Small polar side chains, exposed backbone and flexible positive charges make an awkward surface to grip. Water already serves these groups well, so a binder has to repay every hydrogen bond it displaces. That is the problem posed by this site on an XRE family transcriptional regulator from Paenibacillus mucilaginosus.

Target sequence: MVGVKKAVIKKEVLLSEMKRKKVLSMKELASNTGISQSTLSLIMNGKRSPGSKVIGSMIAYFECSFERLFFYDTPLTKVNNK

Starting minibinder, 72 residues long: MSLKEIVKKLKKIHNKLDNAEIELRDLAEALVGYDEGDAVRVAEIVDEIKNAEDALGFVIDKLKEKVKKLEQ

Backbone model:
Amino acid sequence: MVGVKKAVIKKEVLLSEMKRKKVLSMKELASNTGISQSTLSLIMNGKRSPGSKVIGSMIAYFECSFERLFFYDTPLTKVNNK
Amino acid sequence: MSLKEIVKKLKKIHNKLDNAEIELRDLAEALVGYDEGDAVRVAEIVDEIKNAEDALGFVIDKLKEKVKKLEQ
């Protein structure tokens, strides 16, 4: 049941990492990572699952593991948000 | 064709990619019940579309700034 899954950002962890790097806005994060600002906004609001290049860019920028910033939303958790 | 018109057309294509990505993801999920290997292959294609959308979004953002400068 793990075939099709979406990465979900840990919003509070991202905000903490942004504070540590002294990044004060999504616009600044977009500029520093090369990710479009609209994409970052949608990911933060849970409206878009990030693709592999966005994930890689964020992990590289914050110098952390995937598991630090993200988790996979699996079919077993669909009871909570279809 | 003006740069402004090019940006308008790129935004339209970006929207089409976003819609296609959403539909394809739903089909990948539906495909799991028939063939998990094929569902994974389709999900990988969805990821490629997401990556293209994000790259195009970044290009569109930069071109919008160029349009703004040319019109000032």
């Amino acid at each position: 049941m793990v075939g099709v899954k979406k990465a979900v950002i840990k919003k509070e962890v991202l905000l903490s990492e942004m504070k540590r790097k002294k990044v004060l806005s999504m616009k600044e994060l977009a500029s520093n990572t090369g990710i479009s600002q609209s994409t970052l906004s949608l990911i933060m609001n849970g409206k878009r699952s990030p693709g592999s290049k966005v994930i890689g860019s964020m992990i590289a920028y914050f110098e952390c593991s995937f598991e630090r910033l993200f988790f996979y939303d699996t079919p077993l958790t669909k009871v909570n948000n279809k | 064709m003006s740069l402004k018109e090019i940006v308008k057309k790129l935004k339209k294509i970006h929207n089409k990619l976003d819609n296609a990505e959403i539909e394809l993801r739903d089909l990948a999920e539906a495909l799991v019940g028939y063939d998990e290997g094929d569902a994974v292959r389709v999900a990988e294609i969805v990821d490629e579309i997401k990556n293209a959308e994000d790259a195009l979004g970044f290009v569109i953002d930069k071109l919008k700034e160029k349009v703004k400068k040319l019109e000032q």

All structures and binding effects here are computed rather than measured, and may be mistaken. Each design edits the current lead, which is initially the starting sequence.

## Design 1: Asp47 to Leu

Asp47 to Leu trades a charge for a hydrophobic group on the binder's second helix. The starting design cannot be placed reliably on the target, so its contacts are unknown. Predicted binding is weaker. The variant's position is also uncertain, leaving no contacts to explain why.

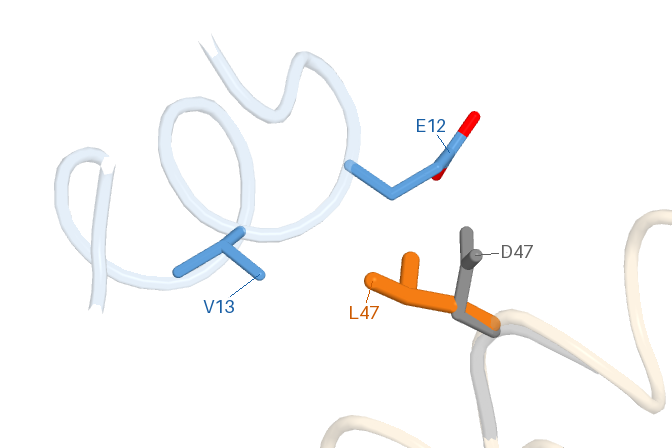
Asp47 to Leu, with the old binder overlaid on the new pose, shows the old side chain in gray, the new one in orange and target Glu12 and Val13 in blue. These views use one predicted model apiece and draw its polar contacts as dashes; the text counts only contacts that most of the models share.

## Design 2: Phe58 to Leu, Asp61 to Tyr

Phe58 to Leu removes an aromatic ring from the second helix, while Asp61 to Tyr adds one a turn away. Neither old residue has known partners. The pair is predicted to diminish binding, and no dependable structure emerges to suggest a cause.

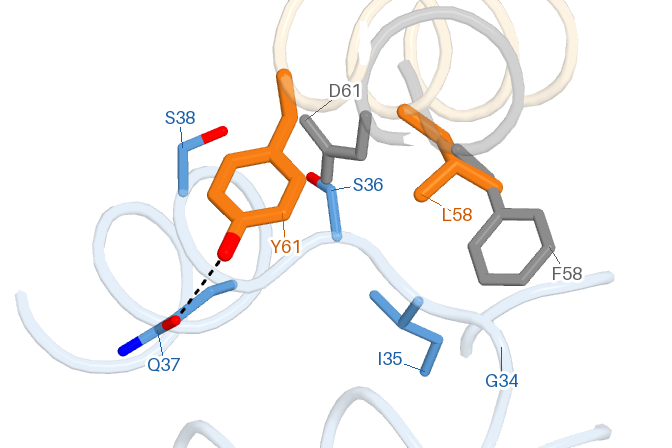
Phe58 to Leu and Asp61 to Tyr appear with target residues Gly34 through Ser38.

## Design 3: Asn51 to Met, Glu53 to Asp

Asn51 to Met replaces an amide with a nonpolar chain, and Glu53 to Asp shortens an acid, both at second-helix positions with unknown contacts. Predicted binding is weaker. How this variant meets the target remains unresolved.

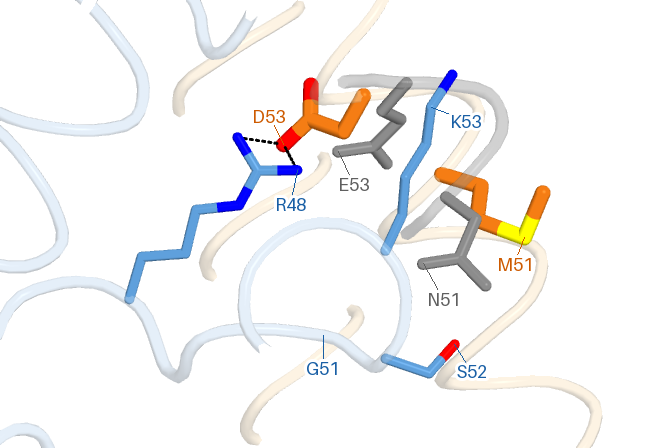
Asn51 to Met and Glu53 to Asp are shown with target Arg48, Gly51, Ser52 and Lys53.

## Design 4: Asn51 to Met

Here Asn51 to Met comes alone, again without known contacts for the asparagine. It is predicted to diminish binding, so the starting sequence remains the current lead. The amide's hydrogen bonding may matter, though there is no trustworthy complex to confirm it.

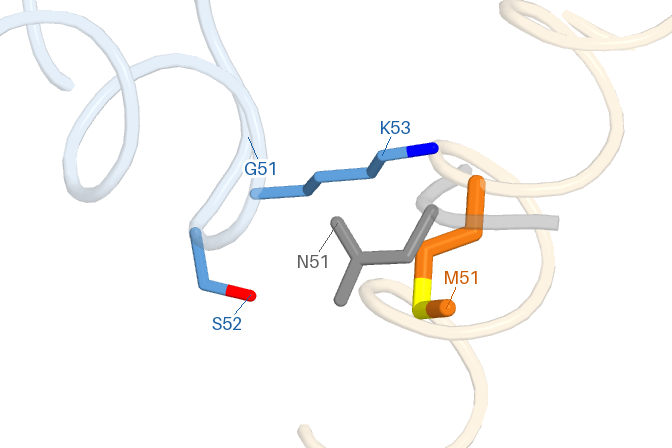
Asn51 to Met is drawn with target Gly51, Ser52 and Lys53.

## Design 5: Asp38 to Asn, Lys50 to Leu, Phe58 to Trp

Asp38 to Asn and Lys50 to Leu each remove a charge from the second helix, and Phe58 to Trp enlarges a ring there. None of the old residues has established partners. Predicted binding is stronger, and all three edits enter the current lead.

The binder now settles into a defined position. Its Leu50 lies against the target loop at Arg48, Ser49 and Gly51, its Trp58 rests on target Ser36, and its Asn38 makes no consistent contact. Leucine plausibly suits a spot beside arginine better than a positive lysine does, but this design cannot divide the credit.

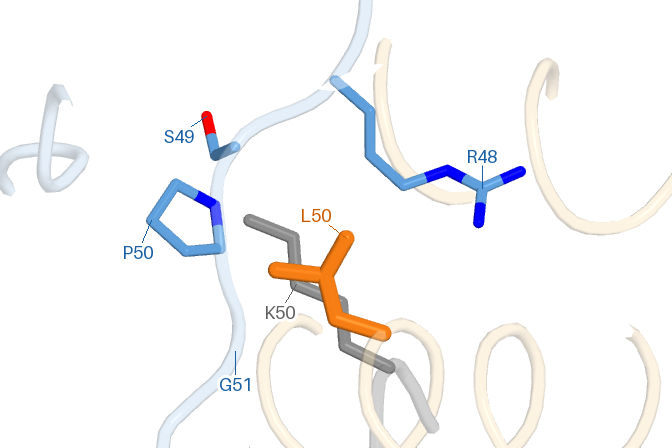
Lys50 to Leu appears with target residues Arg48 through Gly51.

## Design 6: Asp18 to Met

On the first helix, Asp18 to Met removes an acid that forms a salt bridge with target Arg48. The edit is predicted to diminish binding. The methionine contacts target Leu42 instead, while binder His14 loses its hydrogen bond to Arg48 and binder Glu36 leaves target Met1. In this setting, the new packing probably cannot repay the arginine's lost polar partners.

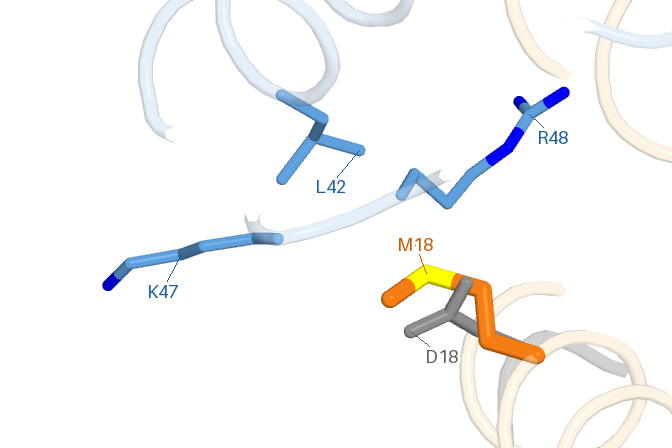
Asp18 to Met is shown with target Leu42, Lys47 and Arg48.

## Design 7: Glu53 to Asp, Asp54 to Asn

Glu53 to Asp shortens a salt-bridge partner of target Arg48. Asp54 to Asn neutralizes a residue that hydrogen bonds to target Ser36 and Thr39 and touches Ile35 and Val54. Predicted binding is weaker, and the binder no longer has a reliable placement. Lost reach, altered hydrogen bonding or both could be responsible.

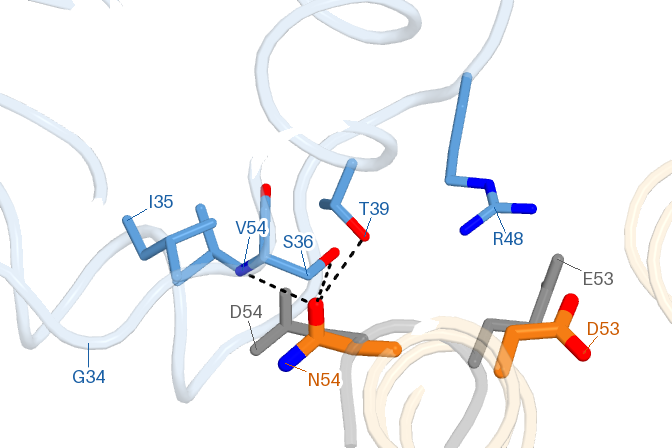
Glu53 to Asp and Asp54 to Asn are drawn with target residues including Ser36, Thr39 and Arg48.

## Design 8: Asn51 to Thr

Asn51 to Thr replaces an amide that hydrogen bonds to target Ser52 and the backbone of Lys53. This is predicted to diminish binding, and the complex becomes uncertain. Threonine is polar but shorter, while the earlier methionine is long but nonpolar, so the position may need both reach and polarity.

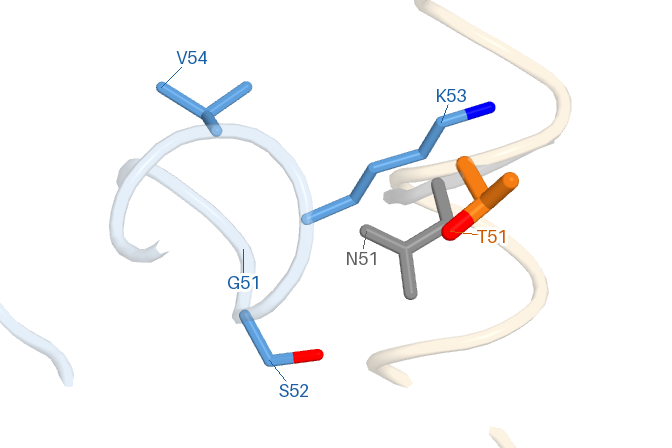
Asn51 to Thr appears with target residues Gly51 through Val54.

## Design 9: Asp54 to Gln

Asp54 to Gln puts a longer, neutral side chain where the acid bonds to target Ser36 and Thr39. Predicted binding is essentially unchanged, and the edit is not kept. Glutamine preserves those hydrogen bonds and adds one to the backbone of target Gly34, apparently doing much the same job.

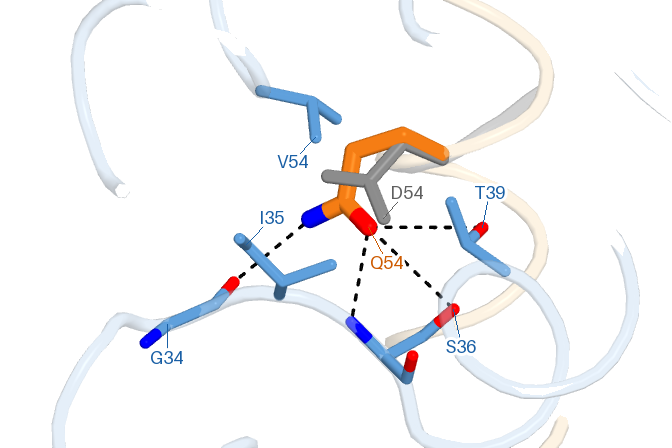
Asp54 to Gln is shown with target Gly34, Ile35, Ser36, Thr39 and Val54.

## Design 10: Val40 to Tyr

Val40 to Tyr enlarges a second-helix residue that only grazes target Met1 and Val4. Predicted binding stays about level, leaving design 5 as the current lead. Tyrosine packs against both, and binder Asp47 reaches target Val2, but binder Glu36 loses target Met1. The gains and loss may cancel.

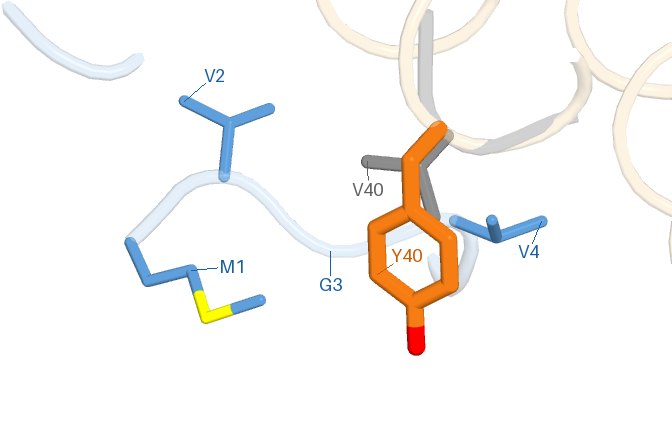
Val40 to Tyr is drawn with target residues Met1 through Val4.

## Design 11: Leu50 to Lys

Leu50 to Lys restores the original residue where leucine covers target Arg48, Ser49 and Gly51. The reversal is predicted to diminish binding, and the well-defined arrangement disappears. This isolates leucine as an important part of design 5, perhaps because lysine brings a positive charge too near the target's arginine.

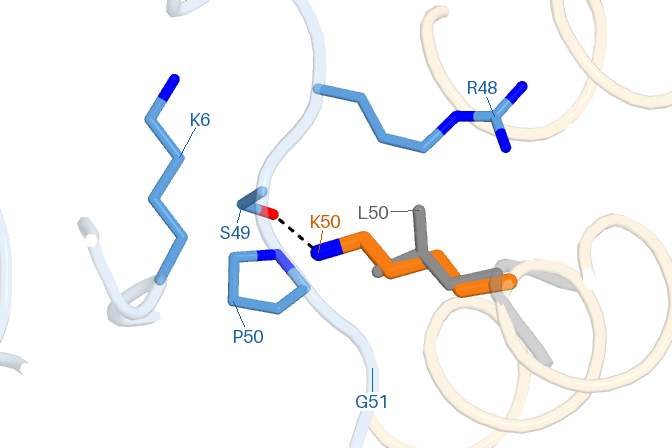
Leu50 to Lys appears with target Lys6 and Arg48 through Gly51.

## Design 12: Ala28 to Pro, Gly57 to Ala

Ala28 to Pro changes a first-helix residue that brushes target Val4. Gly57 to Ala adds a methyl group where the second helix skims target Ser36 and Ser38. Together they are predicted to boost binding, and both join the current lead.

The proline sits against target Val4, while the alanine lightly touches target Ser36, Ser38 and Thr39. Binder Asp26 and Asp54 gain salt bridges to target Lys6 and Arg48, respectively. Hydrogen bonds are lost from binder His14 to target Arg48, and from binder Arg25 and Asp54 to target backbone. Alanine may steady its helix and proline may improve the local fit, but neither is tested alone.

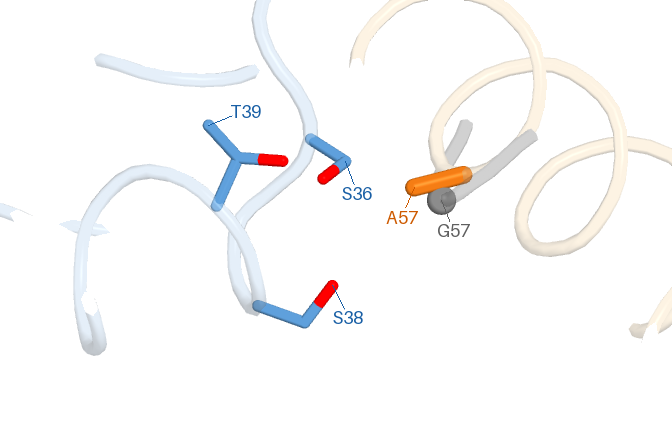
Gly57 to Ala is shown with target Ser36, Ser38 and Thr39.

## Design 13: Asp54 to Gln

Asp54 to Gln now replaces an acid that pairs with target Arg48, hydrogen bonds to target Thr39 and touches target Val54. Predicted binding is stronger, and the edit is carried forward.

Glutamine keeps the packing against Thr39 and Val54 and hydrogen bonds to the backbone of target Ser49 and Gly51. Binder Asn51 also gains contact with Gly51. These gains seem to outweigh the lost salt bridge, reduced packing by binder Glu53, and binder Arg25 moving near target Arg48. In design 9 the glutamine reaches a different stretch of backbone, which may explain the different outcomes.

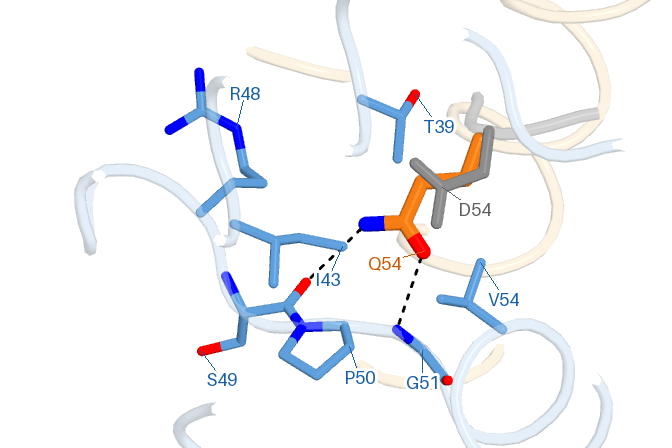
Asp54 to Gln is drawn with target residues including Thr39, Ser49, Gly51 and Val54.

## Design 14: Gly33 to Gln, Leu50 to Arg

Gly33 to Gln alters a first-helix position with no lasting target contact. Leu50 to Arg replaces the residue lying across target Arg48, Ser49 and Gly51. Predicted binding is much weaker.

The glutamine finds no steady partner, while the arginine hydrogen bonds to target Ser49 and touches Gly51 but not Arg48. The binder shifts, with its Val32 and Val40 meeting target Val2 and its Val46 replacing Ala43 against target Val4. Given the lysine result, positive charge at position 50 is the likelier cause, though the edits are not separated.

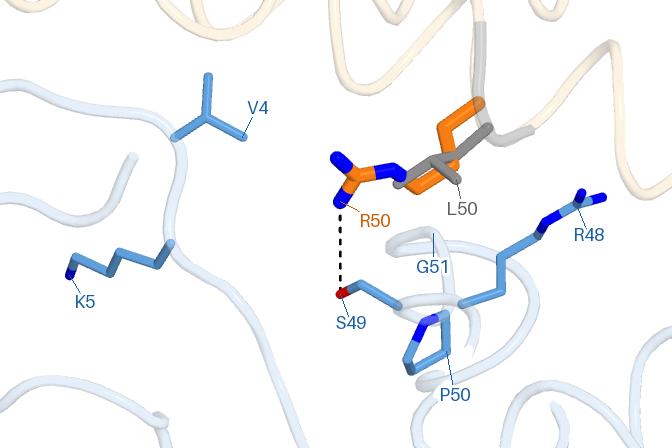
Leu50 to Arg appears with target Val4, Lys5 and Arg48 through Gly51.

## Design 15: Asp18 to Met

Asp18 to Met again removes a salt bridge to target Arg48, this time starting from design 13. It is predicted to boost binding and becomes part of the current lead.

Methionine now lies against Arg48 itself, and binder Glu21 gains both packing and a salt bridge with that arginine. No such replacement appears in design 6. The likely lesson is that a nonpolar residue helps here when a neighboring acid takes over the charge pairing.

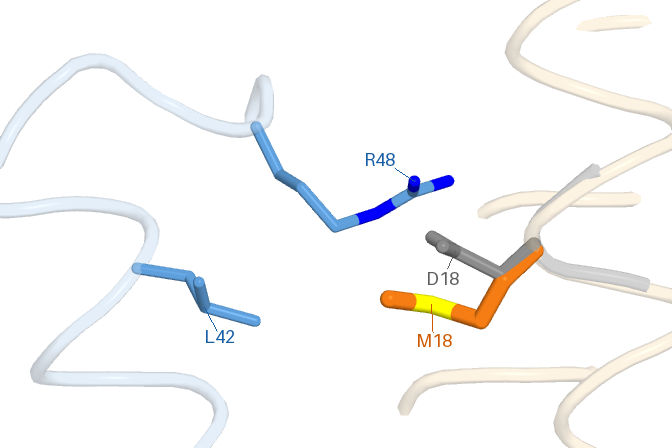
Asp18 to Met is shown with target Leu42 and Arg48.

## Design 16: Arg25 to Met

Arg25 to Met removes a first-helix positive charge that sits close to another, target Arg48. The edit is predicted to diminish binding sharply.

Methionine contacts target Val4 and Lys6. Binder Val32 and Ala43 lose Val4, binder Val32, Glu36 and Val40 meet target Val2, and binder Glu21 stops packing against target Arg48. The methionine may displace useful packing, or the old arginine may have helped position Glu21.

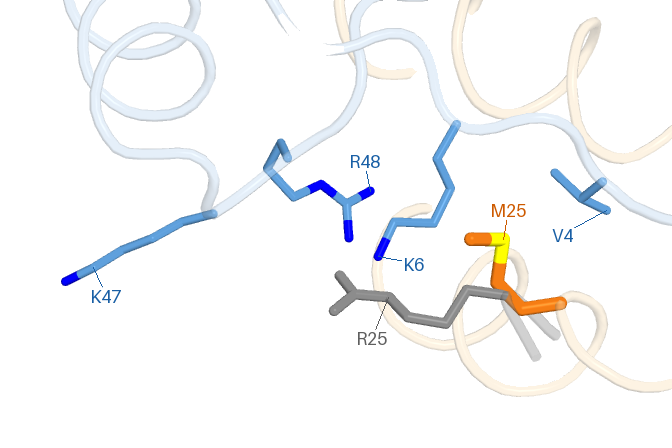
Arg25 to Met is drawn with target Val4, Lys6, Lys47 and Arg48.

## What this target wants

Design 15 is the best overall, with far stronger predicted binding than the start. It carries Asp18 to Met, Ala28 to Pro, Asp38 to Asn, Lys50 to Leu, Asp54 to Gln, Gly57 to Ala and Phe58 to Trp.

Final sequence: MSLKEIVKKLKKIHNKLMNAEIELRDLPEALVGYDEGNAVRVAEIVDEILNAEQALAWVIDKLKEKVKKLEQ

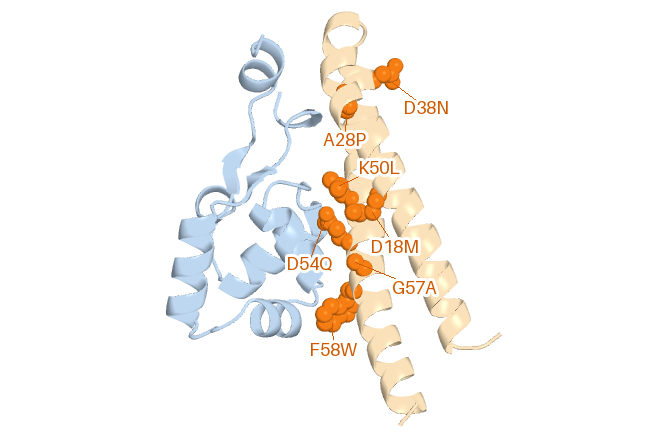
The final complex shows the target in pale blue, the binder in pale orange and side chains that differ from the start as orange spheres.

The predictions favor a binder that grips the target from Arg48 through Lys53. On the binder's second helix, that means nonpolar Leu50 against the loop, with the amides of Asn51 and Gln54 bonding to target backbone and Asp47 bonding to target Ser52. Target Arg48 appears best served by both packing and opposite charge, supplied by binder Met18, Glu21 and Glu53.

Around this center, binder Pro28, Val32 and Ala43 offer compact nonpolar surfaces to target Val4, binder Asp26 pairs with target Lys6, and binder Trp58 covers target Gly34 and Ile35. Their individual contributions are untested.

The predictions disfavor positive charge at binder position 50, methionine or threonine at 51, aspartate at 53 combined with asparagine at 54, and methionine in place of Arg25. They favor giving up the acid at 18 only where another acid steps in to pair with target Arg48.